Engineer: What surface does this minibinder cover on the rhodanese domain of human dual specificity protein phosphatase 2?

Target: EAERTLLLDCRPFLAFCRRHVRAARPVPWNALLRRRARGPPAAVLACLLPDRALRTRLVRGELARAVVLDEGSASVAELRPDSPAHVLLAALLHETRAGPTAVYFLRGGFDGFQGCCPDLCS

Starting binder: MKETKSFPGYTIEGELTGASPDGKILHITARMIPKKDKTKVKEISIEAFTPPPKEGLIFAIMFIHAVKKAADQ

Folding the sequences together gives this model.
Amino acid sequence: EAERTLLLDCRPFLAFCRRHVRAARPVPWNALLRRRARGPPAAVLACLLPDRALRTRLVRGELARAVVLDEGSASVAELRPDSPAHVLLAALLHETRAGPTAVYFLRGGFDGFQGCCPDLCS
Amino acid sequence: MKETKSFPGYTIEGELTGASPDGKILHITARMIPKKDKTKVKEISIEAFTPPPKEGLIFAIMFIHAVKKAADQ
């Protein structure tokens, strides 16, 4: 089950390195990627998930679920359209729409998770 | 609507706590309750995009369980 779950952390890389939810993967995001992460959802996903093997498994429906988190948003409704979490969720939802992969957003982000579950972070 | 699973050392409850106005996004909360000390509950909440409600509850339970197992290594 864990090997079929993808946990994606949209916080800045330095924040991820300081502390993160165990088993999470960082998502690259910077001004250059923001400009290049435009266009069709597959191209956006290639920018944000550069690991080709992982991206291939996701698109083929070989992952059961993908979970997105940011620093502390309480809901997807709070996400600015240009935020990395919003951009990633939109691309994920589009690319997985025909298959079995479920997409989720962690309410409260890393700040909330760390507050309730500090021993589950590293 | 609730689902519950028991594991060695803790029980996890998943509960449907709400939905978006259009019903397309479900709000689910999972609580991990240690059997040794039921006051040390860990809780996470997710938004689930268009899955069947029971599937989302089971996922939330399995998600917090999986993170716990990774942390125990």
């Amino acid at each position: 089950e864990a090997e079929r779950t993808l946990l994606l952390d949209c916080r800045p890389f330095l924040a991820f390195c300081r502390r993160h939810v165990r088993a999470a993967r960082p998502v690259p995001w910077n001004a250059l990627l923001r400009r290049r992460a435009r266009g069709p959802p597959a191209a956006v996903l290639a920018c944000l998930l550069p690991d080709r093997a992982l991206r291939t498994r996701l698109v083929r429906g070989e992952l059961a679920r993908a979970v997105v988190l940011d620093e502390g948003s309480a809901s997807v409704a709070e996400l600015r359209p240009d935020s990395p979490a919003h951009v990633l969720l939109a691309a994920l939802l589009h690319e997985t729409r025909a298959g079995p992969t479920a997409v989720y957003f962690l309410r409260g982000g890393f700040d909330g998770f760390q507050g309730c579950c500090p021993d589950l972070c590293s | 609507m609730k689902e519950t699973k028991s594991f060695p050392g803790y029980t996890i409850e998943g509960e449907l706590t709400g939905a978006s106005p259009d019903g397309k996004i479900l709000h689910i909360t999972a609580r991990m309750i240690p059997k040794k000390d039921k006051t040390k509950v860990k809780e996470i909440s997710i938004e689930a995009f268009t899955p069947p409600p029971k599937e989302g509850l089971i996922f939330a339970i399995m998600f917090i369980h999986a993170v716990k197992k990774a942390a125990d290594q």

Analyst: It covers an exposed strand edge and the largely hydrophobic surface beside it. The binder's fourth strand pairs with that edge, and its helix lies alongside. The structures are computed, and every effect on binding comes from calculation rather than measurement.

Engineer: The first step changes binder S to T at position 45, in strand four, and P to R at position 51, in the following loop. What happens?

Analyst: The pair is expected to enhance affinity, and both edits are kept. T45 preserves the backbone bond to target R107. Where proline had no steady contact, arginine hydrogen-bonds to the backbone of target G99 and T101, though neither edit is tested alone.

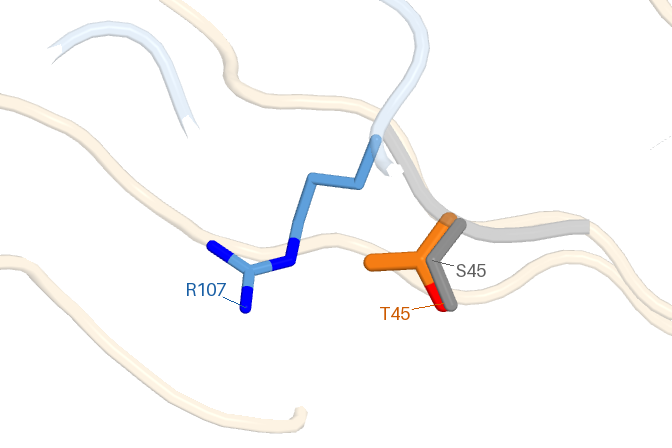
S to T at position 45 beside target R107, with the old side chain gray, the new orange and target residues blue. Here and below, any dashes link polar atoms that lie close in one sampled model; the description keeps to bonds found in a majority of the models.

Engineer: And H to V at position 27, in strand three?

Analyst: Predicted binding is about the same, so histidine stays. Either side chain rests against target R107.

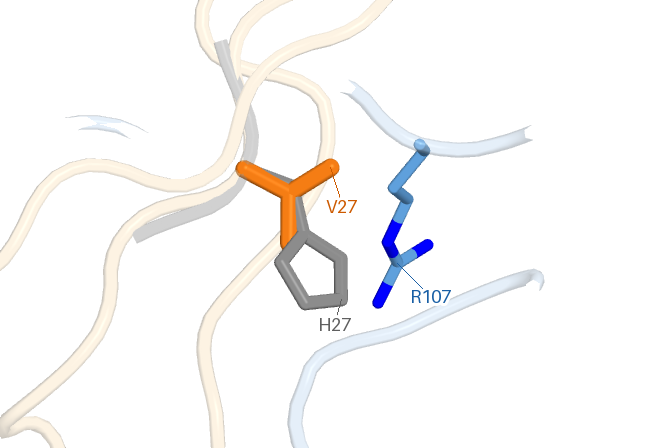
H to V at position 27, beside target R107.

Engineer: What about F to I at position 49, in strand four?

Analyst: That is predicted to diminish binding. The ring nestles among target V76, L89, L93, V103, Y104 and F105, whereas isoleucine only grazes L93 and V103. It is probably too small for this hydrophobic patch.

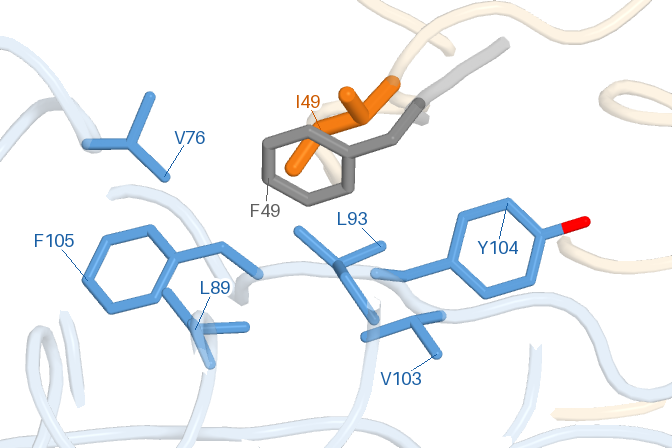
F to I at position 49, among target V76, L89, L93 and V103.

Engineer: R to L at position 51, with A to I at position 70 in the helix?

Analyst: Together they are expected to reduce affinity. Isoleucine meets target A2 and A23, while leucine exchanges arginine's hydrogen bonds for contact with target Y104. Either edit could be responsible.

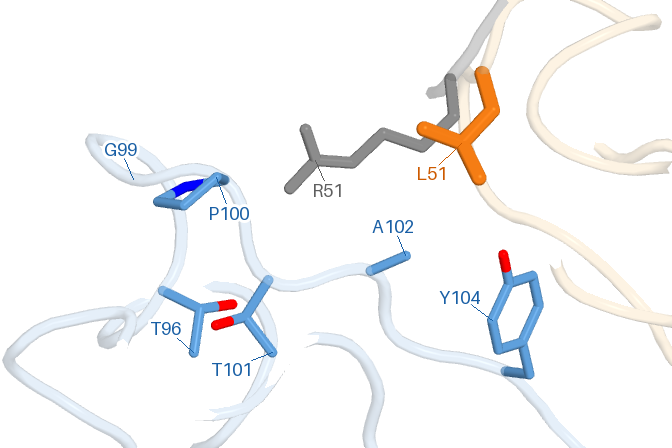
R to L at position 51, near target G99, T101 and Y104.

Engineer: How does E to Y at position 47, in strand four, fare?

Analyst: Expected affinity hardly moves, and glutamate stays. Tyrosine keeps the backbone pairing with target F105 and replaces the salt bridge to target R107 with a hydrogen bond. Added contact with target A74 may compensate.

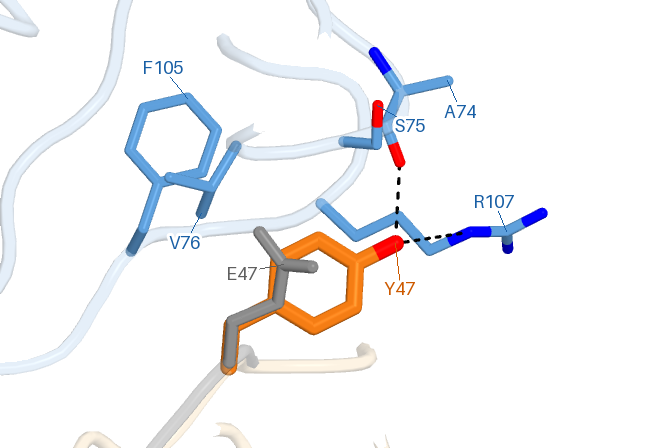
E to Y at position 47, near target A74, F105 and R107.

Engineer: Next door, I to V at position 46?

Analyst: This is predicted to boost binding and joins the best design so far. Both residues touch target Y104 and L106, but the backbones of binder G56 and F59 now hydrogen-bond to target Y104 and R65, respectively. The smaller side chain may let the helix settle closer.

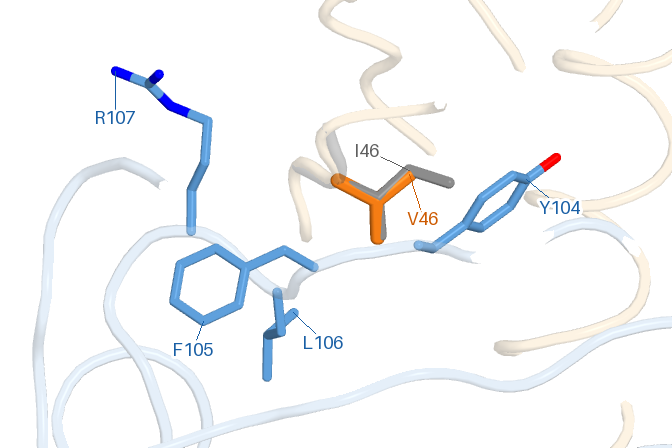
I to V at position 46, beside target Y104 and L106.

Engineer: I to V at position 44 in that strand, plus F to D at position 63 in the helix?

Analyst: They are expected to reduce affinity sharply. Valine loses target L106, aspartate trades the ring's packing against target L7 and V67 for polar bonds to T5 and R65, and the binder shifts. A salt bridge may be poor compensation for lost hydrophobic contact.

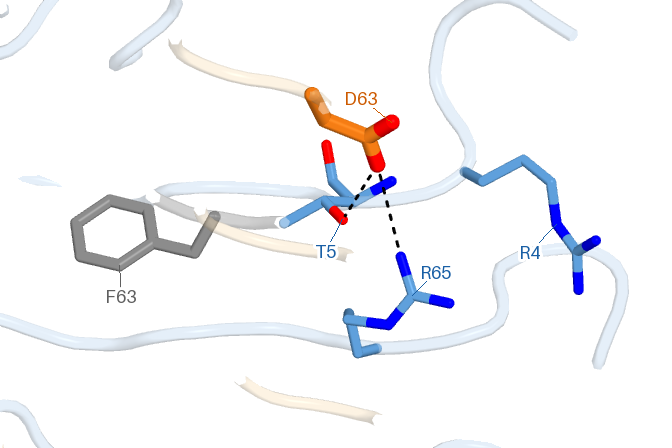
F to D at position 63, near target T5 and R65, with the old binder overlaid on the new pose.

Engineer: Within the helix, F to W at position 59, F to L at position 63 and A to I at position 70?

Analyst: This step is predicted to diminish binding. Tryptophan loses the backbone bond to target R65, and leucine no longer reaches target L7. Those losses may outweigh isoleucine's added packing around target A23.

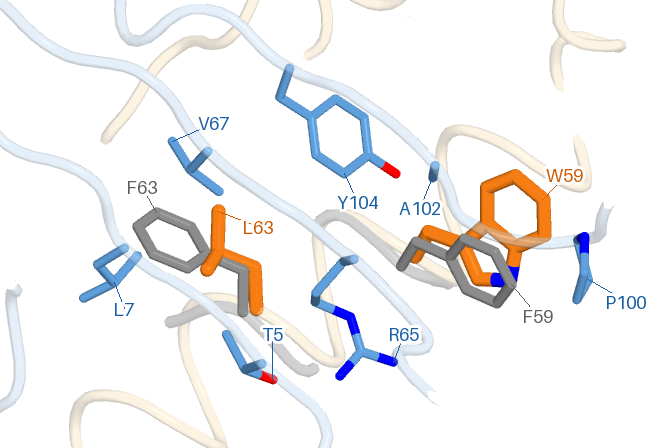
F to W at position 59 and F to L at position 63, near target L7, R65 and Y104.

Engineer: R to S at position 51, with helix edits M to Q at position 62 and V to Y at position 67?

Analyst: The combination is expected to reduce affinity. Serine bonds to target Y104 instead of the loop around G99, and glutamine lets go of target E1 and R65. Tyrosine adds contact with target R22 and F113, but binder K42 loses its salt bridge to target D119.

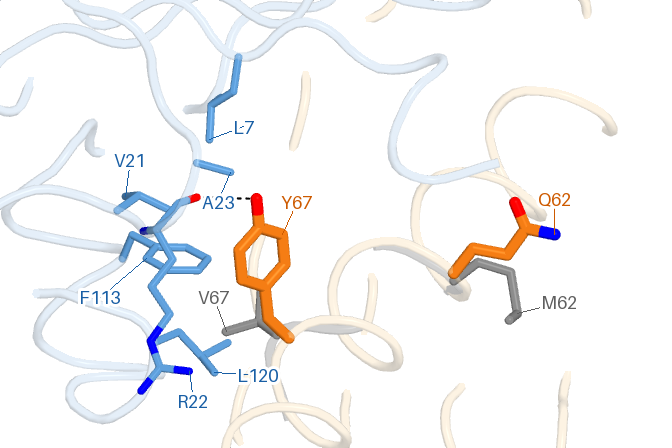
V to Y at position 67 and M to Q at position 62, with target R22, F113 and L120, and the old binder overlaid on the new pose.

Engineer: Along the helix, A to Y at position 60, M to S at position 62 and A to R at position 66?

Analyst: These are predicted to diminish binding greatly. Tyrosine finds no steady partner and serine loses target E1, although serine and arginine hydrogen-bond to target R65 and T5, respectively. Enlarging the two alanines may disturb how the helix sits.

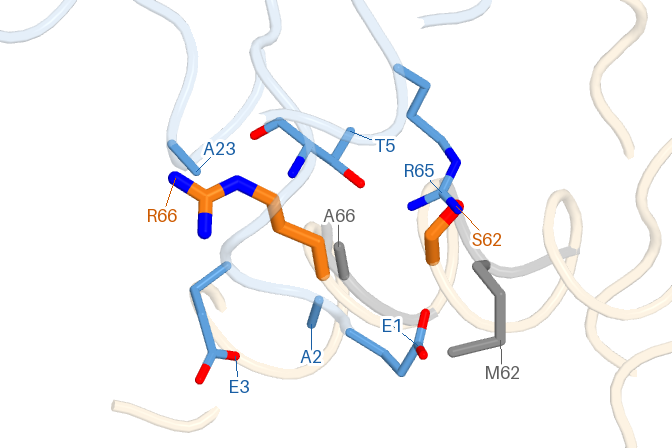
A to R at position 66 and M to S at position 62, near target E1, T5 and R65.

Engineer: Also in the helix, E to D at position 55, I to L at position 58 and V to L at position 67?

Analyst: They are expected to reduce affinity. The first two positions have little or no target contact either way. Leucine at 67 keeps target V21 but swaps L120 for F113, possibly a poorer fit.

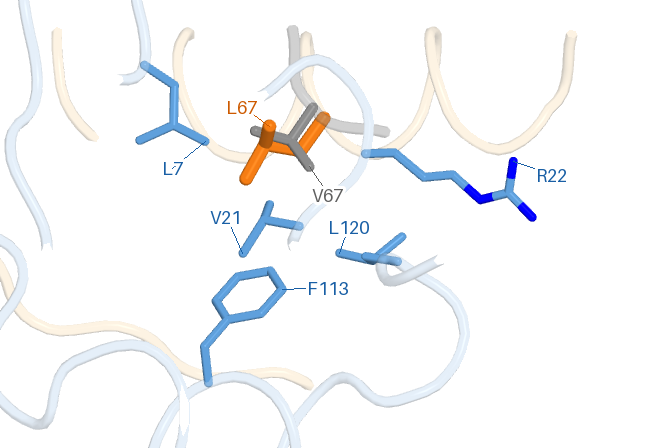
V to L at position 67, near target V21, F113 and L120.

Engineer: What if V to L at position 67 comes with R to W at position 51?

Analyst: That too is predicted to diminish binding. Leucine makes the same swap, and tryptophan gives up arginine's hold on the target loop. Suspicion falls on leucine again, though it is not isolated.

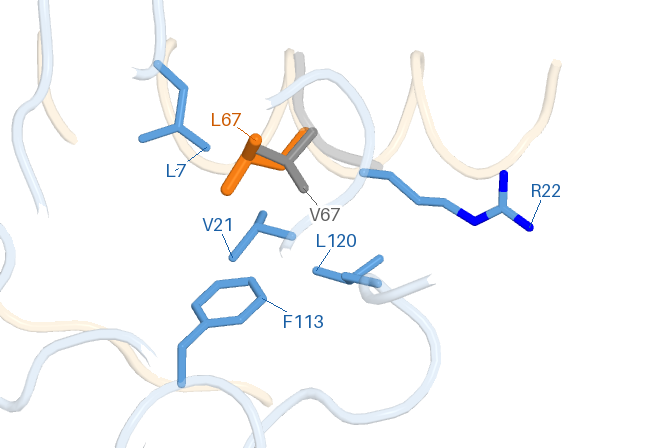
V to L at position 67, beside target V21, F113 and L120.

Engineer: H to W at position 27, with helix edits G to V at position 56 and K to M at position 68?

Analyst: This set is expected to reduce affinity substantially. Tryptophan touches target R107 without histidine's hydrogen bond, methionine has no stable contact, and valine loses glycine's backbone bond to target Y104. The binder moves, perhaps because position 56 has little room.

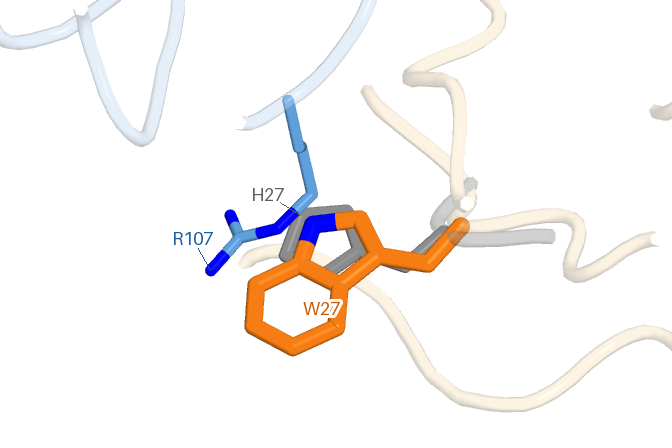
H to W at position 27, beside target R107.

Engineer: H to V at position 27, E to T at position 43 in strand four, and F to G at position 59?

Analyst: The trio is predicted to boost binding and is carried forward. Valine lies against target R107, and position 43 remains peripheral. Glycine sheds the ring's packing on target A102 and Y104 but keeps the backbone bond to R65. These contacts do not explain the gain.

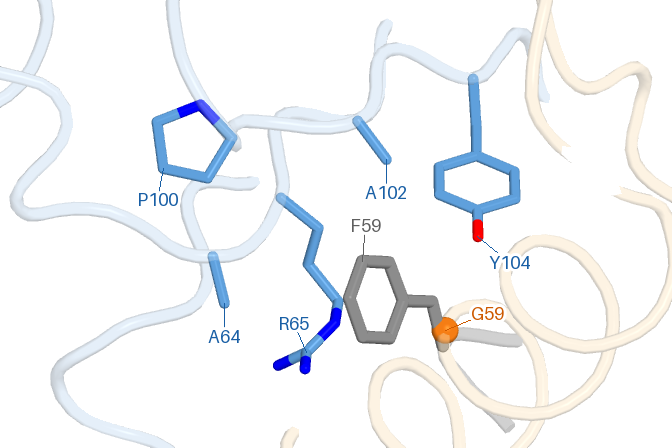
F to G at position 59, near target R65, A102 and Y104.

Engineer: M to Y at position 62?

Analyst: Predicted affinity is essentially unchanged, so methionine remains. Both side chains lean on target E1 and R65.

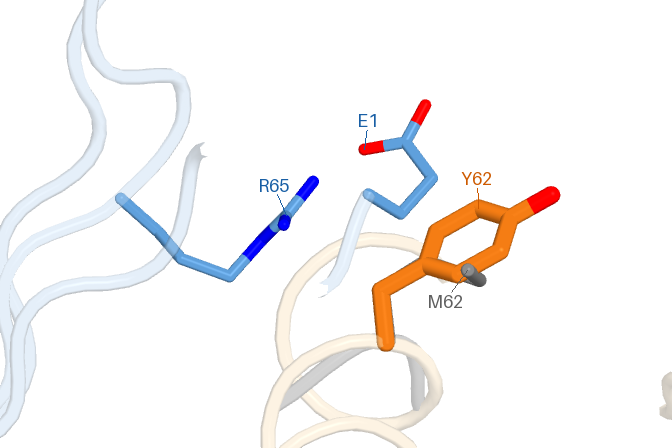
M to Y at position 62, beside target E1 and R65.

Engineer: V to Y at position 27, A to F at position 48 in strand four, and G to V at position 59?

Analyst: Together they are predicted to diminish binding severely. Tyrosine only brushes target R107. The other two press against target A102 and Y104, while binder F49 loses target L89 and its backbone bond to V103. That suggests crowding around target Y104.

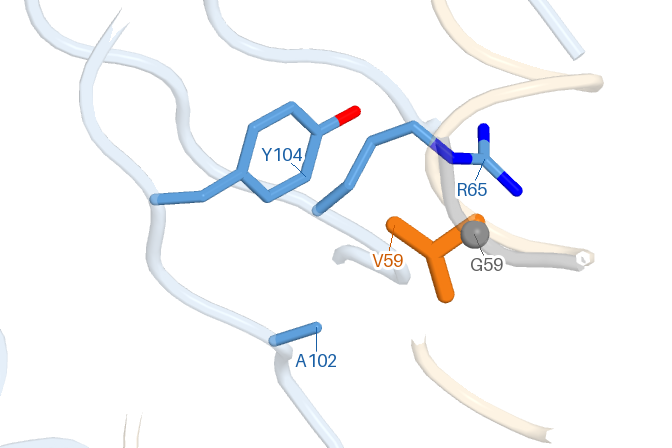
G to V at position 59, near target R65, A102 and Y104.

Engineer: And V to E at position 27?

Analyst: Binding is expected to stay level, and valine is retained. Glutamate adds a salt bridge to the existing contact with target R107, to no evident benefit.

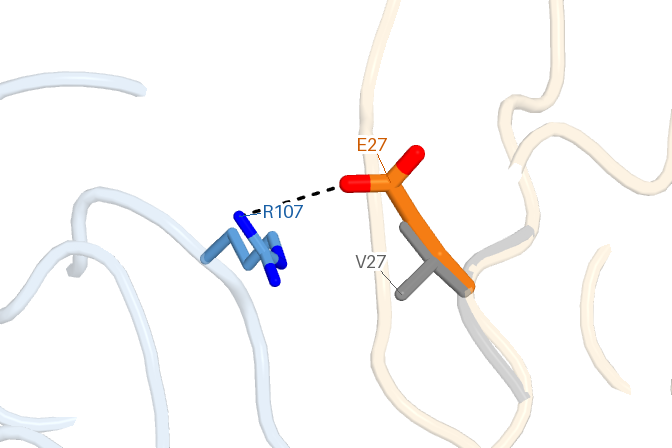
V to E at position 27, beside target R107.

Engineer: R to A at position 51, alone?

Analyst: Little change in affinity is predicted, so arginine stays. Alanine loses the bonds to target G99 and T101, while binder T50 picks up one to T101. Arginine thus looks dispensable here, which cautions against blaming earlier setbacks on its removal alone.

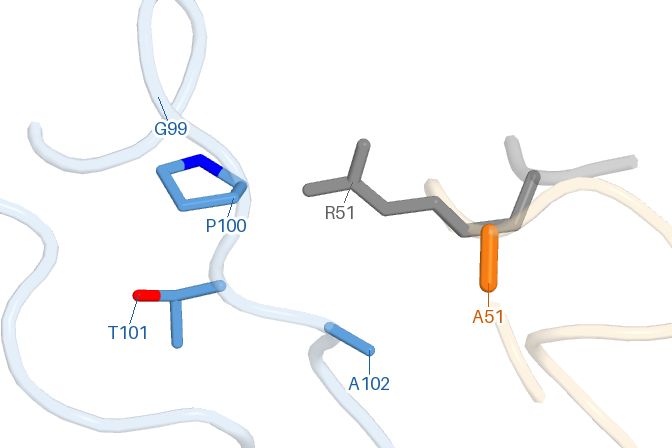
R to A at position 51, near target G99, T101 and A102.

Engineer: In the helix, G to E at position 59 and A to D at position 71?

Analyst: The pair is expected to reduce affinity steeply, despite new salt bridges to target R65 and R22. Aspartate loses alanine's backbone bond to target R22 and sits near target D119, so charge repulsion may contribute.

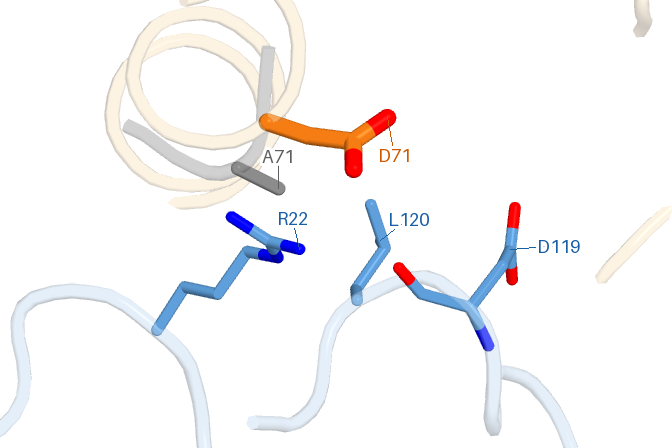
A to D at position 71, near target R22, D119 and L120.

Engineer: Which design comes out best overall?

Analyst: The one with V27, T43, T45, V46, R51 and G59, which together are expected to enhance affinity greatly over the start.

Its sequence: MKETKSFPGYTIEGELTGASPDGKILVITARMIPKKDKTKVKTITVEAFTRPPKEGLIGAIMFIHAVKKAADQ

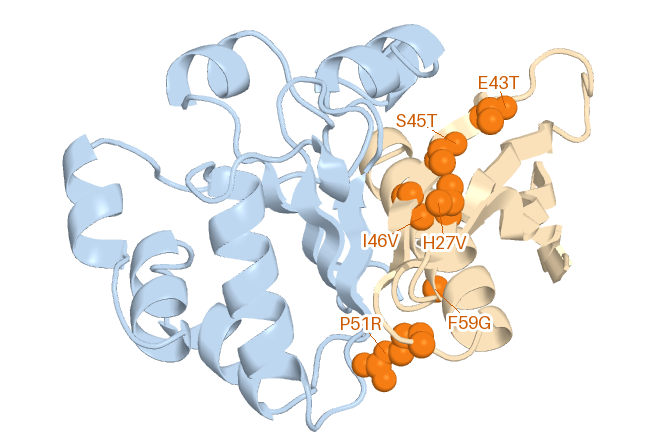
The final complex, with the target pale blue, the binder pale orange and side chains that differ from the start as orange spheres.

Engineer: So what does this target want from a binder?

Analyst: The predictions favor a strand paired with target V103, F105 and R107. It should offer a large hydrophobic side chain, here phenylalanine, at 49 and compact valine at 46, the choices best supported by single edits. Binder K42 and E47 complement target D119 and R107, though tyrosine also serves at 47. Binder positions 27, 51 and 62 tolerate some variety.

On the helix, where the evidence comes from combined edits, they favor phenylalanine at 63 against target L7 and V67, valine at 67 against target V21 and L120, and small residues at 56, 59, 60, 66 and 70. They disfavor crowding target Y104 and placing aspartate at binder position 63 or 71, even when it brings a new salt bridge.